Tuning a minibinder against a DjlA domain protein

The target is a co-chaperone DjlA N-terminal domain-containing protein from Spirosoma, possibly just one domain of it. Its binding site is mostly helical, with a strip of hydrophobic side chains bordered by charged ones.

Target sequence: MAVQDLYMGLGALAYAVAKADGQLHSAESRAIRELLEAEPFGDVARCAFTLKEFHNDSPEEAYQFALRYFEANKRFLDRQRKFHFLRIAHTIADSHNDISDCERALLDRLKADLETL

Starting minibinder, 71 residues long: MSKEEIAKEAKEVLEEAKKLPPISEKEKEAVETAADLLVNLPTSEDETRLRGLKELIKFLRKLIEERRRRR

Structure prediction before any mutation:
Amino acid sequence: MAVQDLYMGLGALAYAVAKADGQLHSAESRAIRELLEAEPFGDVARCAFTLKEFHNDSPEEAYQFALRYFEANKRFLDRQRKFHFLRIAHTIADSHNDISDCERALLDRLKADLETL
Amino acid sequence: MSKEEIAKEAKEVLEEAKKLPPISEKEKEAVETAADLLVNLPTSEDETRLRGLKELIKFLRKLIEERRRRR
């Protein structure tokens, strides 16, 4: 188990949020990869995001993938990192139009799930 | 496979992938991500990067083989 595995989770989470409305355009995908690149272990996060895109996972599959990695590595997932990951998810949801009901529900769920870790 | 064997395979696959005719934006991102993982691989015992690189190499090899069969 390693801190880098949290960033596998982050990449999958970013995909889940971006895909929540059912469609992920190449411009949005590129912007998300740029956002992830700024993170420690951004190459790991981009890897997870890219693999989810290749496999065309559903938002739920990607979300559960993210939670498994967060749970397995929760000793490295302190309050500050939880807050940071939630803010990244929020940034992705805000990156185009208003946050949709699907995205809002996912963000509320993420906040609750992170609090129980 | 050892880290050195994976790194050698990654270099070969990445060189072949760069020679392909126009590929999708998603495929280009996979090449770039694999290259970034390879650059960072020598610095640590990073099993996460190694696993990620192995998965991307597998995908890129499949792409190369599919393109060669069509021509």

The binder meets the site with helices 2 and 3 and the loop between them. Nothing here is measured: structures and outcomes alike are computed. Each round applies script-chosen mutations to the best design so far, and they carry forward only if the variant takes its place. Mutated positions always belong to the binder.

Round 1 is p.Glu27His + p.Phe59His. Glu27 on helix 2 only grazes target Phe54, while Phe59 on helix 3 rests against it. If the binder carried both mutations, would its predicted binding get stronger?

Result: No, it is predicted to stay about the same. His27 has no stable partner, while His59 stays on target Phe54 and hydrogen bonds to target His55. That bond may offset the move to a less hydrophobic ring.

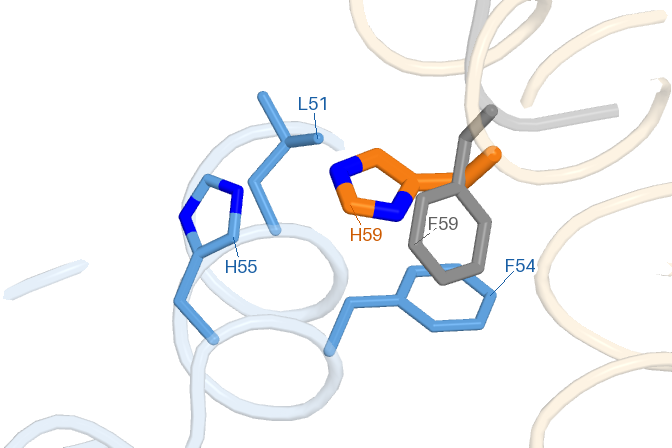
Binder p.Phe59His, with the old side chain gray, the new one orange and target Leu51, Phe54 and His55 blue. Each close-up shows one of several predicted models, with close polar atoms joined by dashes; only those that persist from model to model count as bonds in the text.

Round 2 is p.Gly52Ala + p.Phe59Leu, both on helix 3. Gly52 hardly reaches target Cys47, and Phe59 lies against target Phe54. How is predicted binding affected?

Result: Positively, and this becomes the best design so far. Ala52 meets target Cys47, and Leu59 stays on target Phe54. Binder Leu37 and Leu63 gain target Val44 and Phe54 respectively, while binder Thr48 and Leu56 lose target Met8 and Leu51. Alanine may fill a small gap and steady the helix, though the credit could belong to either mutation.

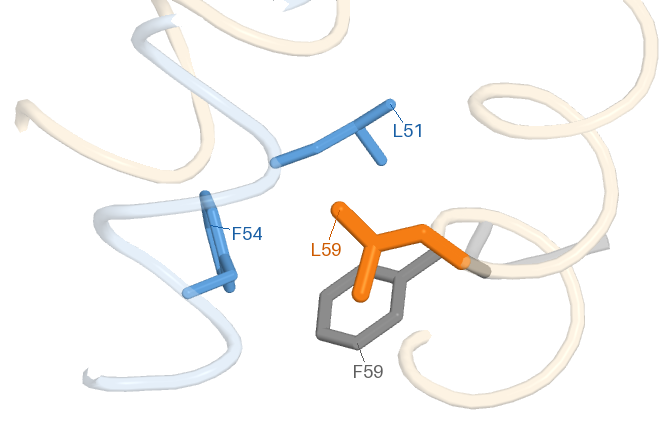
Binder p.Phe59Leu beside target Leu51 and Phe54.

Round 3 is p.Asp36Glu + p.Arg49Tyr. Asp36 on helix 2 forms a salt bridge with target Arg46. Arg49 on helix 3 forms one with target Asp43 and touches target Phe41. Should we expect this variant to bind worse than the best design so far?

Result: Yes, it is predicted to bind far worse. Glu36 keeps its bridge, while Tyr49 touches target Asp43 and Val44 without one. Binder Thr33 and Leu37 lose their packing against target Arg46 and Val44. The pair may disturb the fit of helix 2, but neither mutation can be singled out.

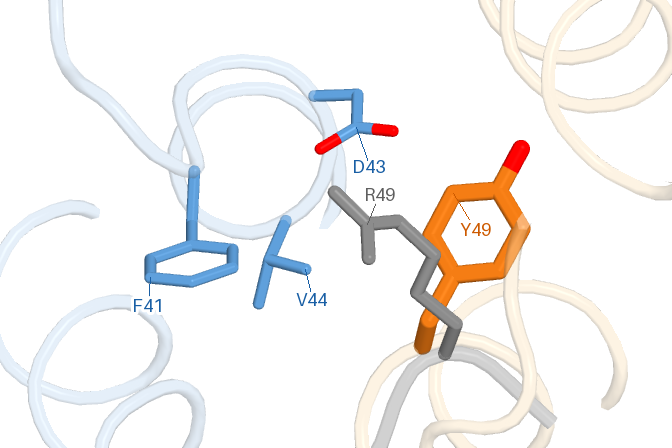
Binder p.Arg49Tyr beside target Phe41, Asp43 and Val44.

Round 4 is p.Lys26Phe + p.Leu63Ile. Lys26 on helix 2 lies along target Glu53 and Phe54, and Leu63 on helix 3 touches the same phenylalanine. Would the modelled complex be more or less stable?

Result: About equally stable in the prediction. Phe26 adds contact with target Thr50, but Ile63 only brushes target Phe54, and binder Ala30 loses it. The gains and losses may cancel.

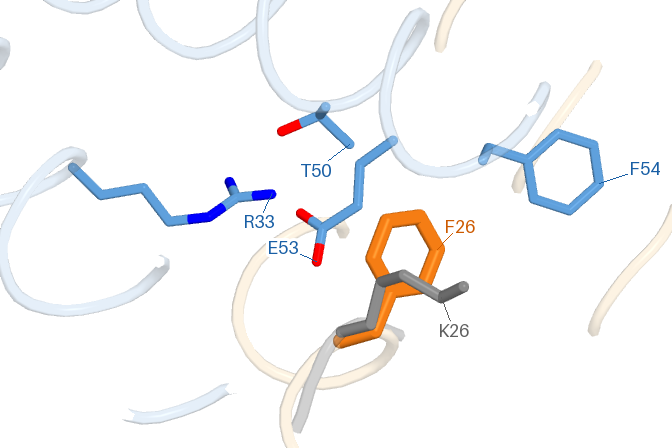
Binder p.Lys26Phe beside target Arg33, Thr50, Glu53 and Phe54.

Round 5 is p.Glu29Phe + p.Asp36Asn. On helix 2, Glu29 leans on target Arg33, and Asp36 pairs with target Arg46. Would this variant be preferred over the best design so far?

Result: No, neither is predicted to bind better. Phe29 lies against target Arg30 and Arg33, while Asn36 scarcely reaches target Asp43 and Arg46. Either the salt bridge is dispensable or the new ring makes up for it.

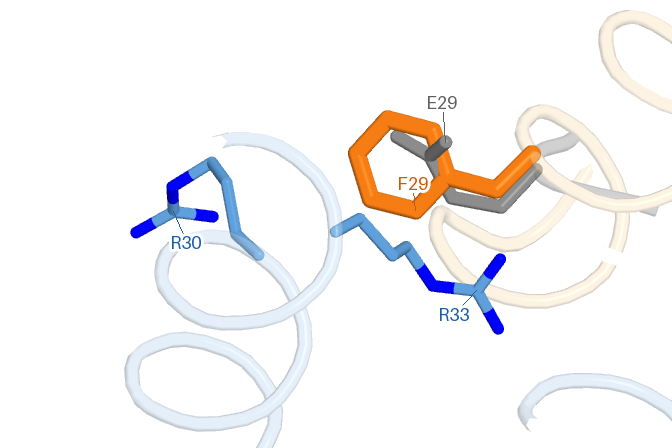
Binder p.Glu29Phe beside target Arg30 and Arg33.

Round 6 is p.Glu27Lys + p.Glu29Arg. These helix 2 glutamates currently touch target Phe54 and Arg33 respectively. What consequence does reversing both charges have?

Result: Predicted binding becomes much weaker. Lys27 finds no lasting contact. Arg29 hydrogen bonds to target Ser29 and forms a salt bridge with target Glu53, yet remains against target Arg33. Repulsion between the arginines, along with lost packing at binder Thr33 and Leu37, may outweigh the new bonds.

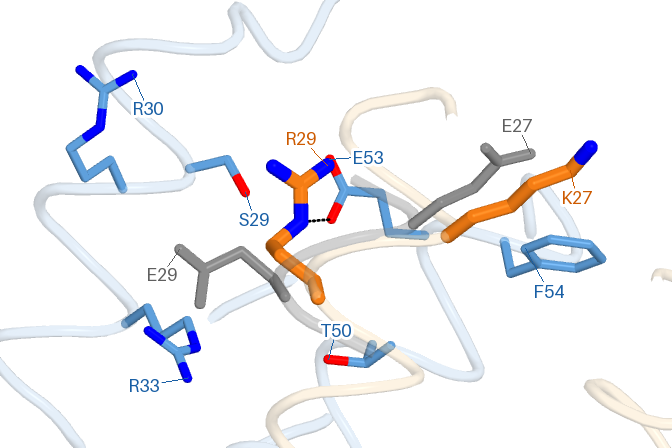
Binder p.Glu27Lys + p.Glu29Arg beside target Ser29, Arg30, Arg33, Thr50, Glu53 and Phe54.

Round 7 is p.Thr33Ser + p.Asp36Tyr. Thr33 on helix 2 sits against target Arg46 and Cys47 and hydrogen bonds to that arginine, which also pairs with Asp36. With these mutations, would predicted binding get stronger?

Result: No, it is predicted to weaken sharply. Ser33 bonds to target Thr50 instead, and Tyr36 rests on target Asp43. Neither holds target Arg46 any longer, which plausibly explains the drop.

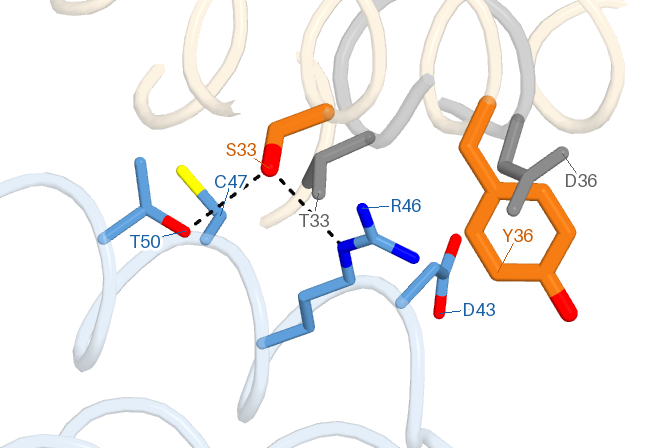
Binder p.Thr33Ser + p.Asp36Tyr beside target Asp43, Arg46, Cys47 and Thr50.

Round 8 is p.Glu25Asp + p.Leu63Ile. Glu25 on helix 2 makes only glancing contact with target Arg30, and Leu63 touches target Phe54. How is predicted binding affected?

Result: Positively, making this the best design so far. Asp25 forms a salt bridge with target Arg30, and Ile63 holds target Phe54, although binder Ala30 loses it. The shorter acid may place its charge better. Ile63 brings no net gain in round 4, which points toward Asp25, but neither is tested alone.

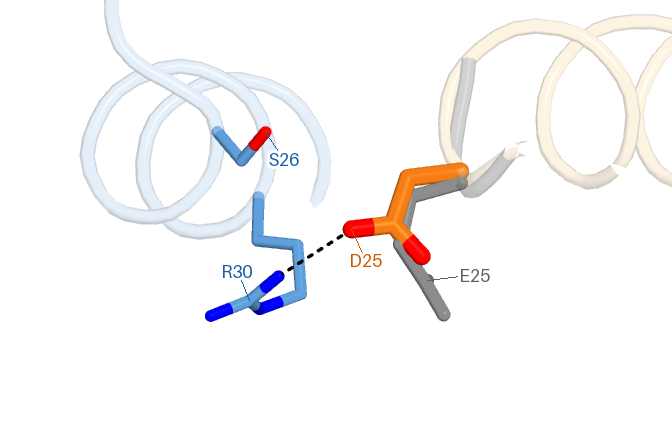
Binder p.Glu25Asp beside target Ser26 and Arg30.

Round 9 is p.Arg51His + p.Leu56Trp. On helix 3, Arg51 forms a salt bridge with target Asp5, and Leu56 touches target Cys47. Should we expect this variant to bind worse than the best design so far?

Result: Yes, far worse in the prediction, and the binder cannot be placed reliably. There are no trustworthy contacts to read, but mostly neutral histidine probably gives up the bridge, and tryptophan may be too bulky.

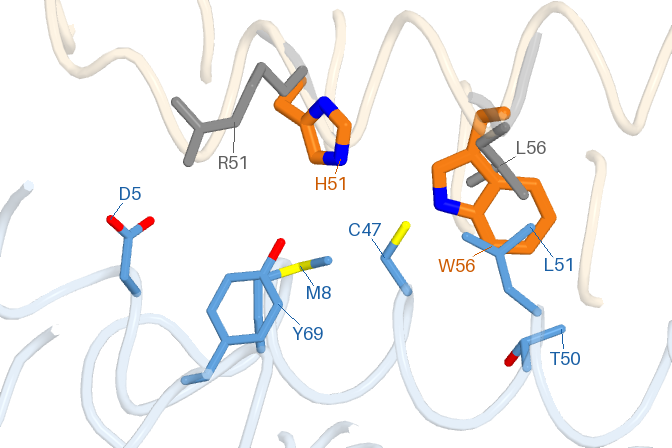
Binder p.Arg51His + p.Leu56Trp with target Asp5, Met8, Cys47, Thr50, Leu51 and Tyr69.

Round 10 is p.Leu37Asn + p.Arg49Asn. Leu37 on helix 2 nestles among target Asp43, Val44 and Cys47, while Arg49 touches target Phe41 and pairs with target Asp43. Would the modelled complex be more or less stable?

Result: Much less stable by prediction, with no dependable arrangement of the two chains. Short, polar asparagine probably replaces neither leucine's hydrophobic surface nor arginine's reach.

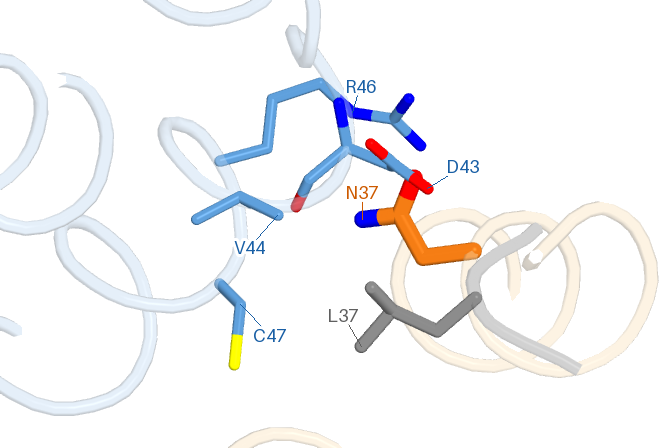
Binder p.Leu37Asn, laid onto the earlier design's pose, with target Asp43, Val44, Arg46 and Cys47.

Round 11 is p.Lys26Leu + p.Thr33Glu + p.Asp36Glu + p.Thr48Lys. Lys26 touches target Glu53 and Phe54, Thr33 touches target Arg46 and Cys47, and Asp36 pairs with target Arg46 near target Glu37. Thr48 on helix 3 contacts target Gln4, Asp5 and Val44, hydrogen bonding to the aspartate. Would this variant be preferred?

Result: No, the best design so far is predicted to bind far better. The variant's position on the target is uncertain. Long, charged side chains may not fit where the compact threonines sit, but four simultaneous mutations obscure the cause.

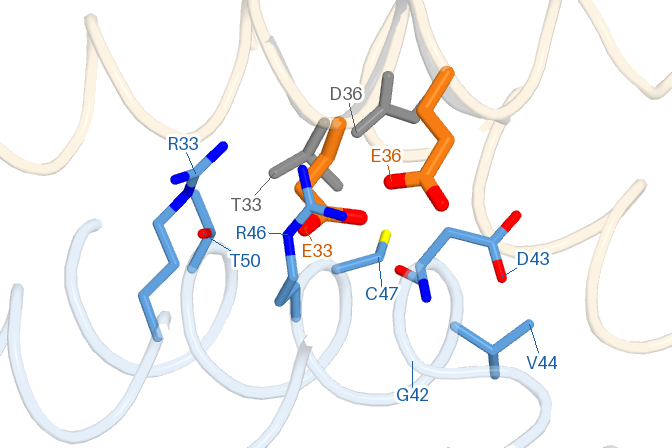
Binder p.Thr33Glu + p.Asp36Glu, laid onto the earlier design's pose, with target residues including Arg33, Asp43, Arg46 and Cys47.

Round 12 is p.Asp46Ser + p.Thr48Asn. Asp46 in the loop touches target Gln4, and Thr48 sits among target Gln4, Asp5 and Val44. What consequence does the pair have?

Result: Predicted binding becomes much weaker. Both new residues hydrogen bond to target Asp5, but binder Arg51 loses its salt bridge there, and Asn48 trades target Gln4 and Val44 for target Tyr69. The hydrogen bonds seem a poor exchange for that bridge and packing.

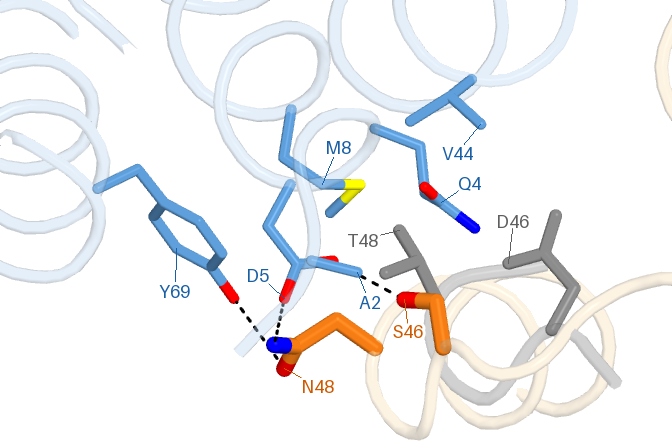
Binder p.Asp46Ser + p.Thr48Asn beside target Ala2, Gln4, Asp5, Met8, Val44 and Tyr69.

Round 13 is p.Leu37Asp + p.Ala52Gly. Both old residues touch target Cys47, and Leu37 also meets target Asp43 and Val44. If the binder carried these mutations, would predicted binding get stronger?

Result: No, it is predicted to weaken greatly, and no convincing placement emerges. The starting design docks with Gly52, so suspicion falls mainly on Asp37, which would replace hydrophobic packing with a negative charge beside target Asp43.

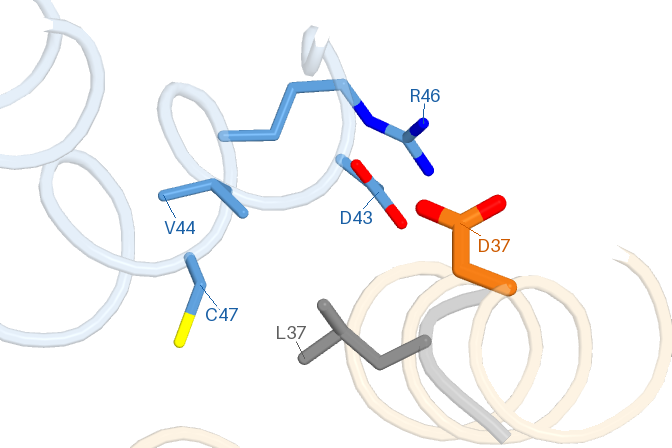
Binder p.Leu37Asp, laid onto the earlier design's pose, with target Asp43, Val44, Arg46 and Cys47.

Round 14 is p.Glu27Val + p.Leu37Val. Glu27 rests on target Phe54, and Leu37 on target Asp43, Val44 and Cys47. How is predicted binding affected?

Result: Negatively, by a wide margin. The binder shifts, bringing Val27 to target Cys47 and leaving Val37 without a steady partner. Binder Leu56 gains target Thr50, while binder Leu59 loses target Leu51. Valine may be too short at position 37, suggesting that reach matters as well as hydrophobicity.

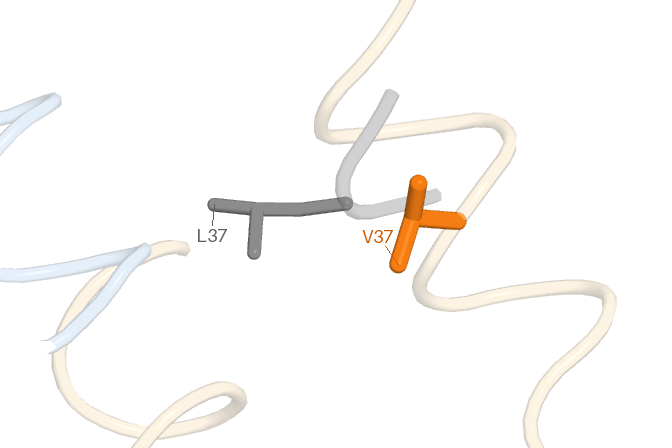
Binder p.Leu37Val, with the old binder laid onto the new pose and no target residue close enough to draw.

Round 15 is p.Ala30Phe + p.Arg51Tyr + p.Leu56Phe + p.Leu59Ile. Ala30 on helix 2 skims target Thr50 and Phe54, and Arg51 pairs with target Asp5. Leu56 touches target Cys47, and Leu59 touches target Leu51 and Phe54. Should we expect worse binding than with the best design so far?

Result: Yes, predicted binding is far worse, and the docking is too uncertain to interpret. Three added rings may overcrowd the interface, and tyrosine cannot supply Arg51's charge.

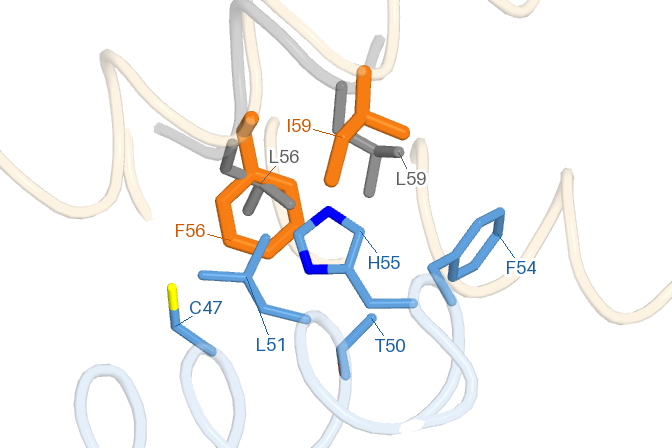
Binder p.Leu56Phe + p.Leu59Ile with target Cys47, Thr50, Leu51, Phe54 and His55.

Round 16 is p.Glu27Tyr + p.Thr33Pro. Glu27 contacts target Phe54, and Thr33 contacts target Arg46 and Cys47. Would the modelled complex be more or less stable?

Result: Much less stable in the prediction. Tyr27 only grazes target Phe54, Pro33 moves to target Arg33, and binder Leu37 loses target Val44. New contacts at binder Ala30, Asp46 and Leu56 do not compensate. Proline lacks the backbone hydrogen that a helix relies on, so it probably distorts helix 2.

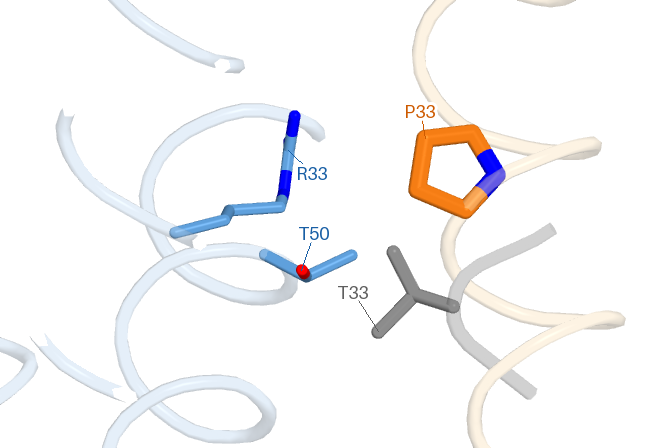
Binder p.Thr33Pro, with the old binder laid onto the new pose, beside target Arg33 and Thr50.

Round 17 is p.Glu29Asn + p.Asp46Gly + p.Arg49Tyr + p.Leu56Met. Glu29, Asp46 and Leu56 touch target Arg33, Gln4 and Cys47 respectively. Arg49 touches target Phe41 and pairs with target Asp43. Would this variant be preferred over the best design so far?

Result: Yes, it is predicted to bind better, and all four mutations are kept. Asn29 hydrogen bonds to target Arg33 and Thr50, while Gly46 has no regular contact. Tyr49 covers target Phe41, Asp43 and Val44 and hydrogen bonds to the aspartate. Met56 spans target Cys47 and Leu51, and binder Ala30 regains target Phe54. Broader packing and new hydrogen bonds probably share the credit. Tyr49 also appears in the much poorer round 3 variant, so the accompanying mutations evidently matter.

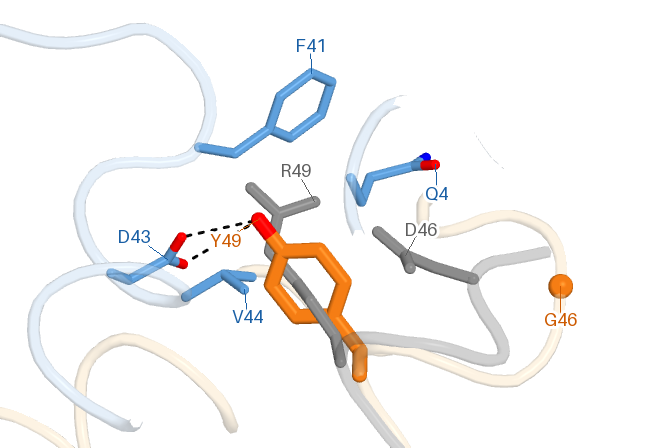
Binder p.Asp46Gly + p.Arg49Tyr with target Gln4, Phe41, Asp43 and Val44.

The round 17 design is the overall best, with a confidently modelled interface and far better predicted binding than the start. It carries p.Glu25Asp + p.Glu29Asn + p.Asp46Gly + p.Arg49Tyr + p.Gly52Ala + p.Leu56Met + p.Phe59Leu + p.Leu63Ile.

Final sequence: MSKEEIAKEAKEVLEEAKKLPPISDKEKNAVETAADLLVNLPTSEGETYLRALKEMIKLLRKIIEERRRRR

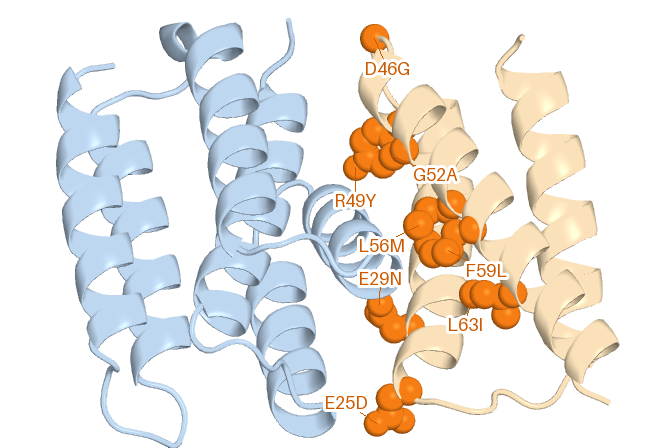
The whole final complex, with the target pale blue, the binder pale orange and side chains that differ from the start as orange spheres.

What does this target want? The predictions favor medium-sized hydrophobic side chains along target Val44, Cys47, Leu51 and Phe54, supplied by binder Leu37, Met56, Leu59 and Ile63, with small alanines at positions 30 and 52. They also favor compact binder Thr33 and Thr48, which combine packing with hydrogen bonds to target Arg46 and Asp5. Every variant replacing Thr33, Leu37 or Thr48 fares far worse, though always alongside other mutations.

Around that core, the favored binder offers Arg51 to target Asp5, Tyr49 and Asn40 to target Asp43, and Asn29 to target Arg33 and Thr50. Binder Asp36 pairs with target Arg46, though asparagine is tolerated there in one combination. Binder Asp25 is retained, but its salt bridge is not among the final contacts.

The predictions argue against short or polar replacements at binder position 37, proline within helix 2, positive charges at both 27 and 29, and aromatic bulk at 56 combined with the loss of Arg51.